# Shaping a nanobody against holo-[acyl-carrier-protein] synthase

This site on holo-[acyl-carrier-protein] synthase from Burkholderiales poses a mixed chemical problem. Its strands, helices and loops place nonpolar side chains among charged ones, so a binder must cover the former without leaving the latter buried and unpaired.

Target sequence: MMIYPAKPAGIAGIGVDLLRLDRIERVYARYGEKFVHRILGPQEINKFRLRSQRDPQRGIRFLATRFAAKEAFSKAIGLGMHSPMTWSRMQTLNEPGGKPCVQLSEPLASWYAERFGKAHISVTDETDTVAAFVVVEALDLAPKNLTEANL

Starting nanobody (VHH): EVQLLESGGGEVQPGGSLRLSCAASGFTFSDNAMSWYRQAPGKQREWVSYISSGGGTKYAESVKGRFTISRDNAKNTLYLQMSSLRAEDTAVYYCAKVVLIVTSTSVPWIPEVWGQGTLVTVKP

Computed backbone of the complex, before any changes:
Amino acid sequence: MMIYPAKPAGIAGIGVDLLRLDRIERVYARYGEKFVHRILGPQEINKFRLRSQRDPQRGIRFLATRFAAKEAFSKAIGLGMHSPMTWSRMQTLNEPGGKPCVQLSEPLASWYAERFGKAHISVTDETDTVAAFVVVEALDLAPKNLTEANL
Amino acid sequence: EVQLLESGGGEVQPGGSLRLSCAASGFTFSDNAMSWYRQAPGKQREWVSYISSGGGTKYAESVKGRFTISRDNAKNTLYLQMSSLRAEDTAVYYCAKVVLIVTSTSVPWIPEVWGQGTLVTVKP
């Protein structure tokens, strides 16, 4: 007898990360560009540069938000910072209109696409603290277009 | 800089075959998912086929059973073997390096870099 449990589309994982801004300031002060390139993906590095040119503190705050988002995402997918998850393989970007989204690179992208669906990301910050929340949805059990590109 | 260069297009009779190639450079080819797209005259560009970094494949319904995507990581080359060609397959075919975008509403594979395209004409 085979059991086929119904698995409703829903939450497959959640991750939260809370960090103090001065931690990121200290690591950046010690390691500089090595830290930036370890954590950020290429598009995030471009944004970091733009924020930093106007105000170095805005650059540090941006770096902290992305660090927190990557940590929260890594927890939501159940890997932490273990393969195939690495810092730079997950980028937090914006859709047209400003809504946050996630870009994943290989091999994390294929690993994710086989296991999870949509994701919801929220990042907030206060004077000295950054928090990130990530919810990943379960893979739709009847999807027709998981690998179909949208243009 | 990332570059994709398609070749192998041409004219063919209905029922014929062609093999498209896409030479890739400027990135680690074996670490990236790739796709083929096509654009017929007067129509929007449409997805044709996808291959993951690990070799898993998917096809648009209109080409299943007739087209085969493959890759040679040692040669940094993506292929599309097309057979049983039909007039509606006439289009400019594009190679694309794709990335996964995960949003609150969809999870698409999005072209990040395009080739210049190669024309396939299936004569009536």

All structures and binding effects here are computed predictions, not experimental measurements. Numbering is sequential along each chain rather than by an antibody scheme, and residues belong to the binder unless labelled as the target's. Each trial makes swaps in the parent sequence, the best design so far.

## CDR3 along the target's strands

Trial 1 swaps Ser104 to Gln, Thr105 to Arg and Pro108 to Ser. Ser104 hydrogen-bonds to target Lys99 and the backbone of target Ala119, and rests on target His120. Thr105 grazes target Lys118, and Pro108 meets target Asn150. The predicted effect is favorable for binding, and all three swaps carry forward.

Gln104 keeps its predecessor's contacts except target Lys99, Arg105 forms a salt bridge with target Glu95, and Ser108 has no lasting partner. No swap can be credited alone.

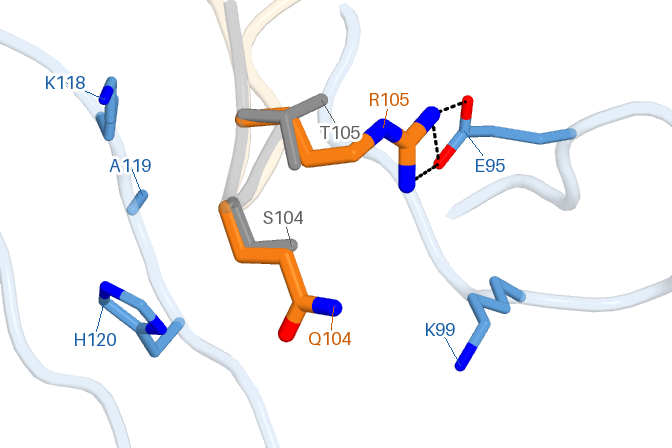
Ser104 to Gln and Thr105 to Arg, with old side chains in gray, new ones in orange, and target Glu95, Lys99, Ala119 and His120 in blue. Here and below, any dashes link polar atoms that lie close in one sampled model; some don't hold up in repeat predictions, and the text doesn't count them.

Trial 2 swaps Ser52 to Arg in CDR2 and Thr103 to Tyr in CDR3. Ser52 brushes target Glu106 and Ser110, while Thr103 touches target Glu95 and pairs backbones with target Ala119. Against the parent sequence, this variant likely loses on binding by a wide margin and is dropped.

Arg52 gains a salt bridge to target Glu114 and Tyr103 reaches target Cys101, but Gln104 loses its backbone bond to target Ala119. The bulky ring may distort the strand pairing, although either swap could be responsible.

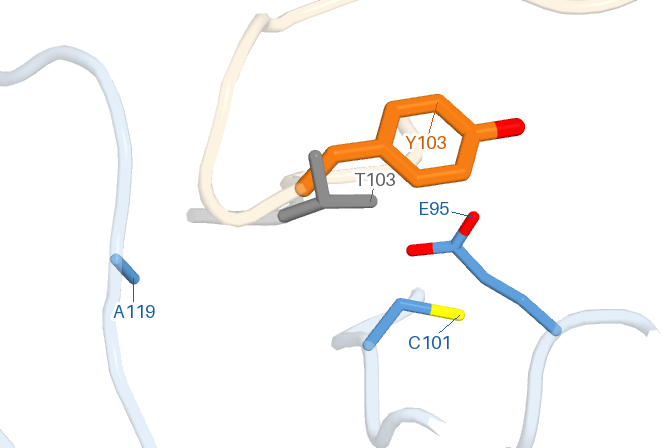
Thr103 to Tyr beside target Glu95, Cys101 and Ala119.

Trial 3 swaps Ser108, which lacks a steady contact, to Lys. The variant is predicted to bind about as well as the parent sequence, which stays. Lys108 lies against target Asn150, a contact that apparently adds little.

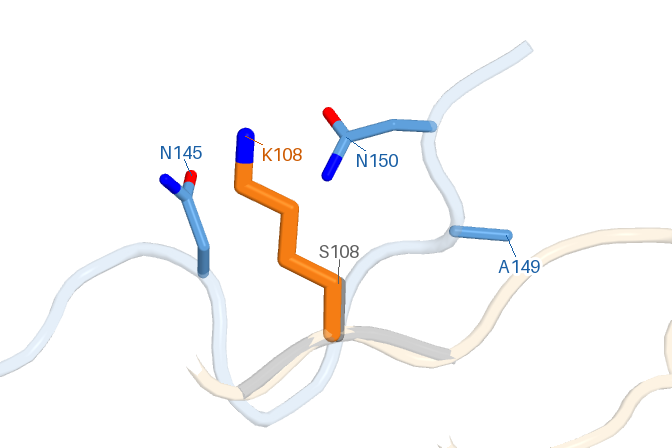
Ser108 to Lys near target Asn145, Ala149 and Asn150.

## CDR3 between strand and helix

Trial 4 swaps Gln104 to Pro, Trp109 to Phe and Ile110 to Pro. Gln104 engages target Ala119 and His120, Trp109 touches target Ala109 and Leu151, and Ile110 has no steady partner. The modelled effect is unfavorable for binding, and the swaps are discarded.

Proline has no amide hydrogen, and the backbone bond from position 104 disappears. Phe109 shifts to target Ala113, while Pro110 stays unengaged. This trial alone cannot apportion the loss.

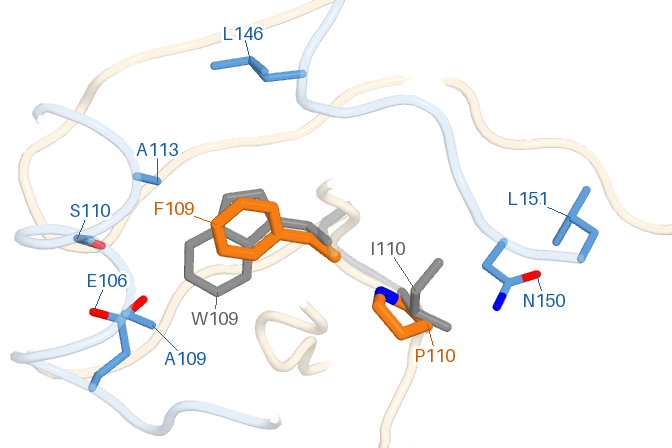
Trp109 to Phe and Ile110 to Pro near target Ala109, Ala113 and Leu151.

Trial 5 swaps Arg105, the salt-bridge partner of target Glu95, back to Thr. It likely ties with the parent sequence on predicted binding, so Arg stays. Thr105 only skims target Lys118, suggesting that the salt bridge is not what drives the gain in trial 1.

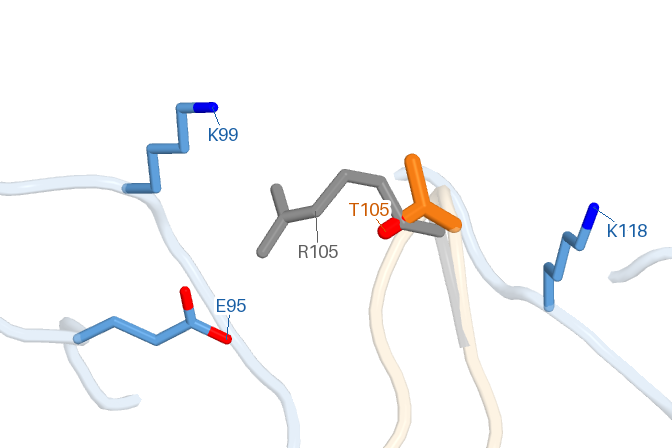
Arg105 to Thr with target Glu95, Lys99 and Lys118.

Trial 6 swaps only Trp109 to Phe, replacing the ring that sits against target Ala109 and Leu151. The variant is predicted to be the weaker binder, and Trp stays. Phe109 touches target Ala109 and Ala113 but no longer reaches target Leu151. The larger indole probably spans helix and loop better, which could also account for trial 4.

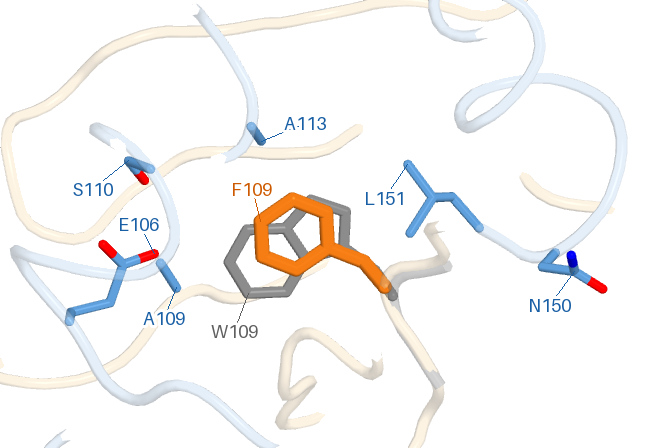
Trp109 to Phe among target Ala109, Ser110, Ala113 and Leu151.

## CDR1, CDR2 and the neighboring CDR3 strand

Trial 7 swaps Phe29 to Ile in CDR1, where Phe makes no lasting target contact. The computed effect is favorable for binding, and Ile29 joins the parent sequence. It also stays off the target, although Trp109 now meets target Ser110. The contacts do not explain the gain, which may be indirect.

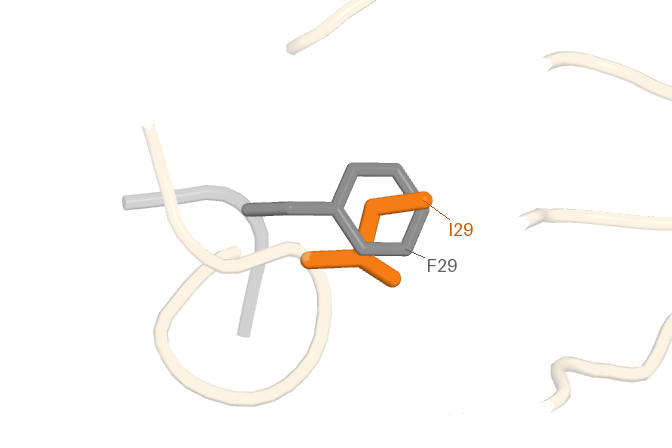
Phe29 to Ile, with no target residue close enough to draw.

Trial 8 swaps Gln104 to Pro and Ile110 to Asp. Gln104 engages target Ala119 and His120, and Ile110 grazes target Leu151. In the model, the pair likely ties on binding and is not kept. Pro104 retains target His120 but loses the backbone bond, and Asp110 finds no partner. That particular bond seems dispensable, so its loss alone is unlikely to explain trial 2.

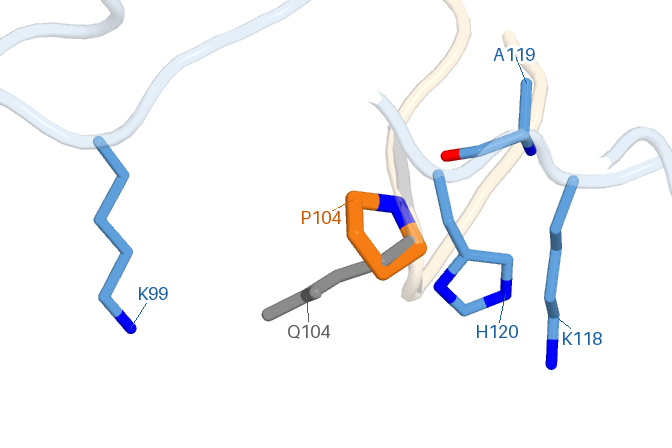
Gln104 to Pro beside target Lys118, Ala119 and His120.

Trial 9 swaps Ser53 to Thr in CDR2 and Ile101 to Trp in CDR3. Ser53 hydrogen-bonds to target Glu106, and Ile101 lies on target Cys101 and Gln103. The variant is predicted to be a much weaker binder than the parent sequence and is dropped.

Trp101 keeps the same neighbors, but Thr53 touches target Glu106 without hydrogen bonding. Ala33 also loses that glutamate, and Tyr50 loses its bond to target Ser110. Added bulk at either position may displace this face of the binder.

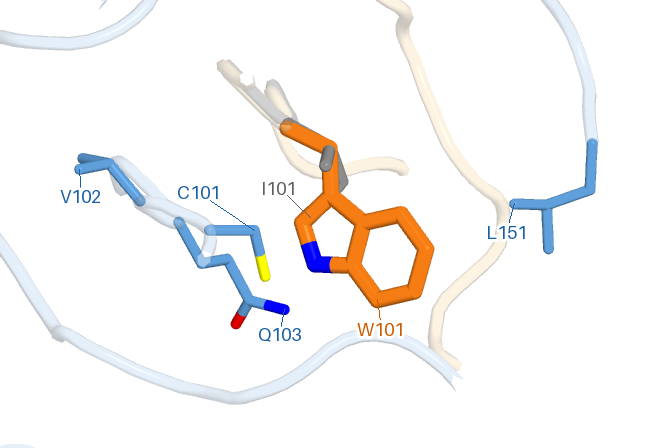
Ile101 to Trp against target Cys101, Val102 and Gln103.

Trial 10 swaps the binder's Val102 to Ala. This valine pairs backbones with target Val102 and nestles among target Tyr112, Lys118 and Ala119. The predicted effect is neutral for binding, and Val stays. Ala102 keeps the backbone bond and target Tyr112, which Leu100 now also touches, perhaps making up for the smaller side chain.

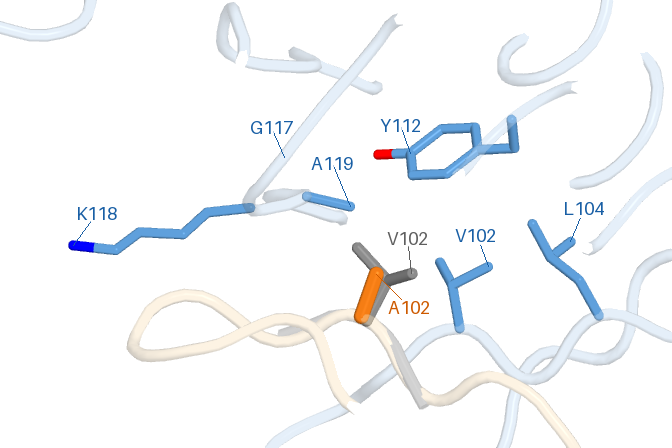
Binder Val102 to Ala with target Val102, Tyr112, Lys118 and Ala119.

Trial 11 swaps Gln104 to Pro and Ile110 to Gln, starting from the same contacts as trial 8. Against the parent sequence, it likely ties on computed binding and is set aside. Pro104 again gives up the bond to target Ala119, and Gln110 has no stable contact. Both positions appear tolerant.

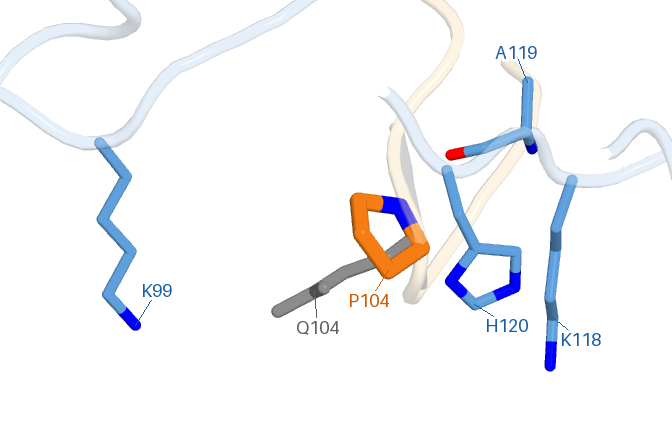
Gln104 to Pro near target Lys99, Ala119 and His120.

Trial 12 swaps Ser52 to Val and Val99 to Ile. Ser52 lightly touches target Glu106 and Ser110, while Val99 in CDR3 rests on target Gln103. The variant is expected to be an equally good binder and is not adopted. Ile99 keeps its partner and Val52 settles on target Ser110, but Tyr50 loses its hydrogen bond to that serine. These changes may cancel.

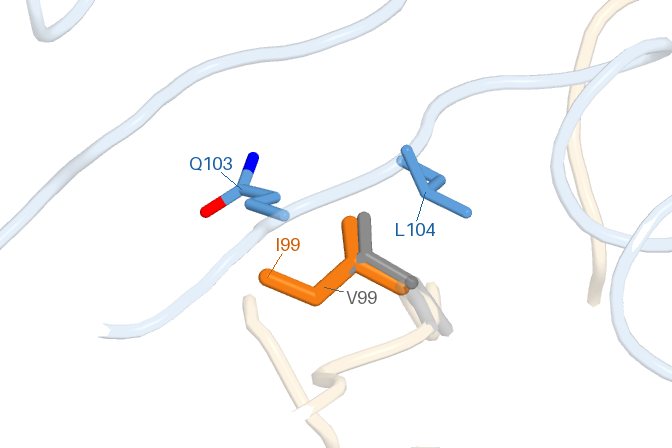
Val99 to Ile beside target Gln103 and Leu104.

## The target's C-terminal loop and adjoining contacts

Trial 13 swaps Asp31 to Ser in CDR1 and Tyr50 to Arg in CDR2. Asp31 grazes target Glu106, and Tyr50 hydrogen-bonds to target Ser110. The predicted effect is favorable for binding, and both swaps carry forward.

Arg50 forms a salt bridge with target Glu148, which framework Trp47 now touches too. Ser31 remains at the edge of target Glu106. The new charge pair and the removal of an acid near another acid could each help, but the trial does not separate them.

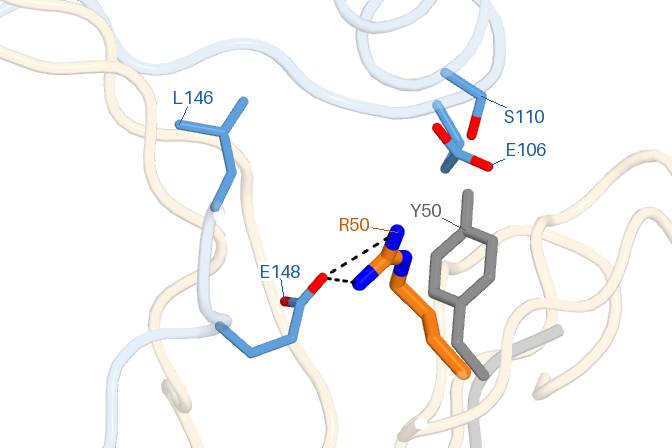
Tyr50 to Arg with target Glu106, Ser110 and Glu148.

Trial 14 swaps Gln104, still engaging target Ala119 and His120, to Tyr. It likely ties with the parent sequence on modelled binding, so Gln stays. Tyr104 keeps those contacts and adds target Lys99, while Arg105 is no longer close to that like charge. Neither change seems to matter much.

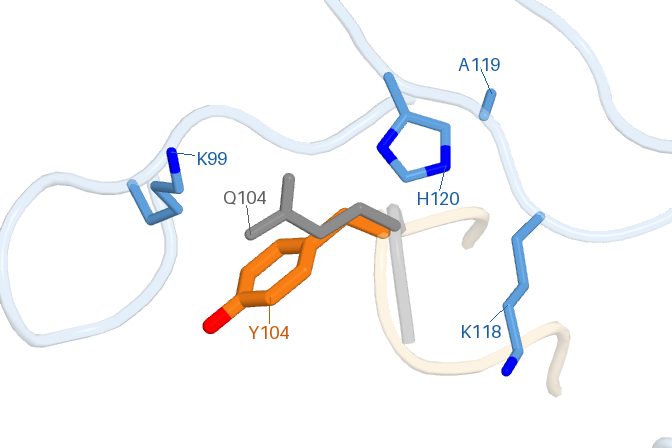
Gln104 to Tyr against target Lys99, Ala119 and His120.

Trial 15 swaps Thr103 to Gln and Trp109 to Leu. Thr103 touches target Cys101 and pairs with target Ala119, while Trp109 covers target Ala109, Ser110 and Glu148. The variant is predicted to be by far the weaker binder and is rejected.

Gln103 adds a hydrogen bond to target Glu95. Leu109 leaves the helix for target Leu146 and backbone bonds with target Thr147 and Ala149. Meanwhile, Ala33 and Ser53 lose contacts with target Glu106, and Leu100 loses target Ala113. Removing the indole plausibly loosens the helix side, consistent with trial 6, though Gln103 may contribute.

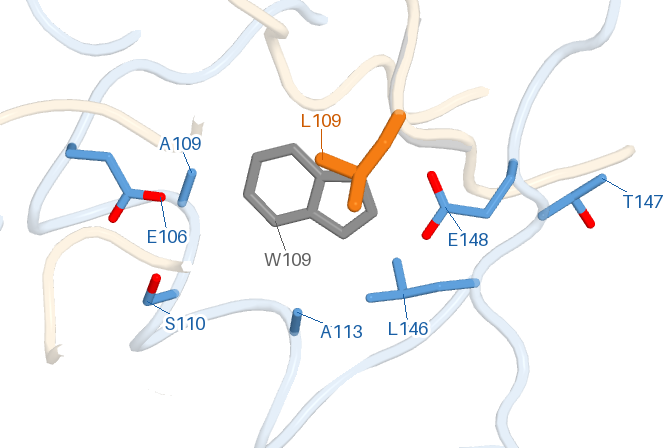
Trp109 to Leu among target Ala109, Ser110, Leu146 and Glu148.

Trial 16 swaps Pro111, a CDR3 residue resting on target Leu151, to Ala. The computed effect is neutral for binding, and Pro stays. Ala111 loses that contact while Leu100 gains target Tyr112, so the proline's contribution appears small or replaceable.

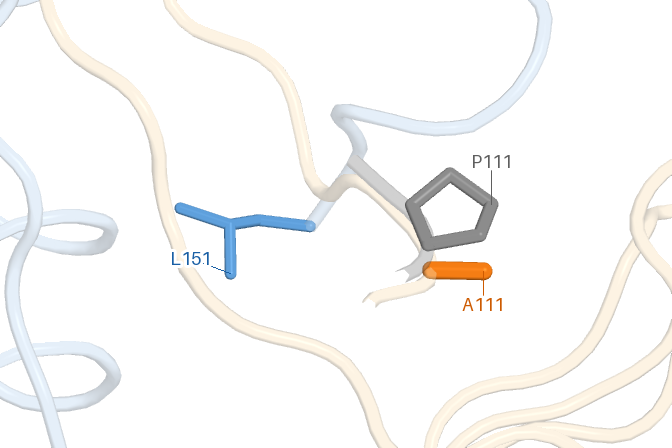
Pro111 to Ala near target Leu151.

## The whole interface

The best design comes from trial 13 and is predicted to bind far better than the start. It carries Ile29, Ser31, Arg50, Gln104, Arg105 and Ser108.

Final sequence: EVQLLESGGGEVQPGGSLRLSCAASGFTISSNAMSWYRQAPGKQREWVSRISSGGGTKYAESVKGRFTISRDNAKNTLYLQMSSLRAEDTAVYYCAKVVLIVTQRSVSWIPEVWGQGTLVTVKP

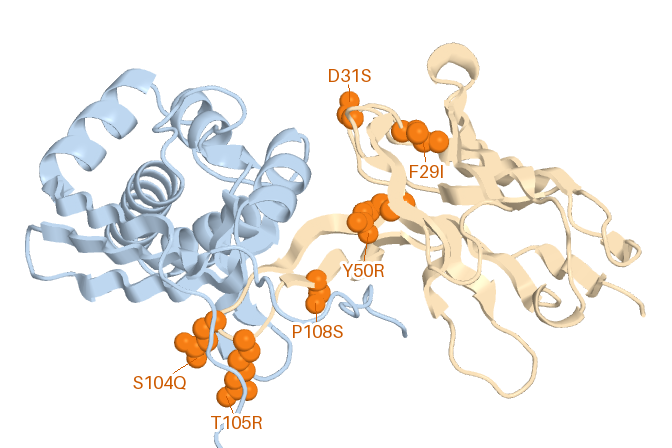
The final complex, with the target pale blue, the binder pale orange and side chains that differ from the start as orange spheres.

The predictions favor a CDR3 whose Leu100, Val102 and Thr103 pair backbones with target Leu104, Val102 and Ala119. Aliphatic side chains suit positions 99 to 102, and a large indole at 109 bridges the target's helix and C-terminal loop. Around the target's acids, the favored design has a small hydrogen-bonding Ser53 at target Glu106, neutral Ser31 nearby and positive Arg50 at target Glu148. Ile is preferred to Phe at 29, while positions 104, 105, 108, 110 and 111 each tolerate some change.

The clearest thing to avoid is shrinking Trp109. Larger residues at 53, 101 and 103, and Arg at 52, are also suspect, although each is tested only alongside another swap. Extra salt bridges or hydrogen bonds do not by themselves ensure better predicted binding.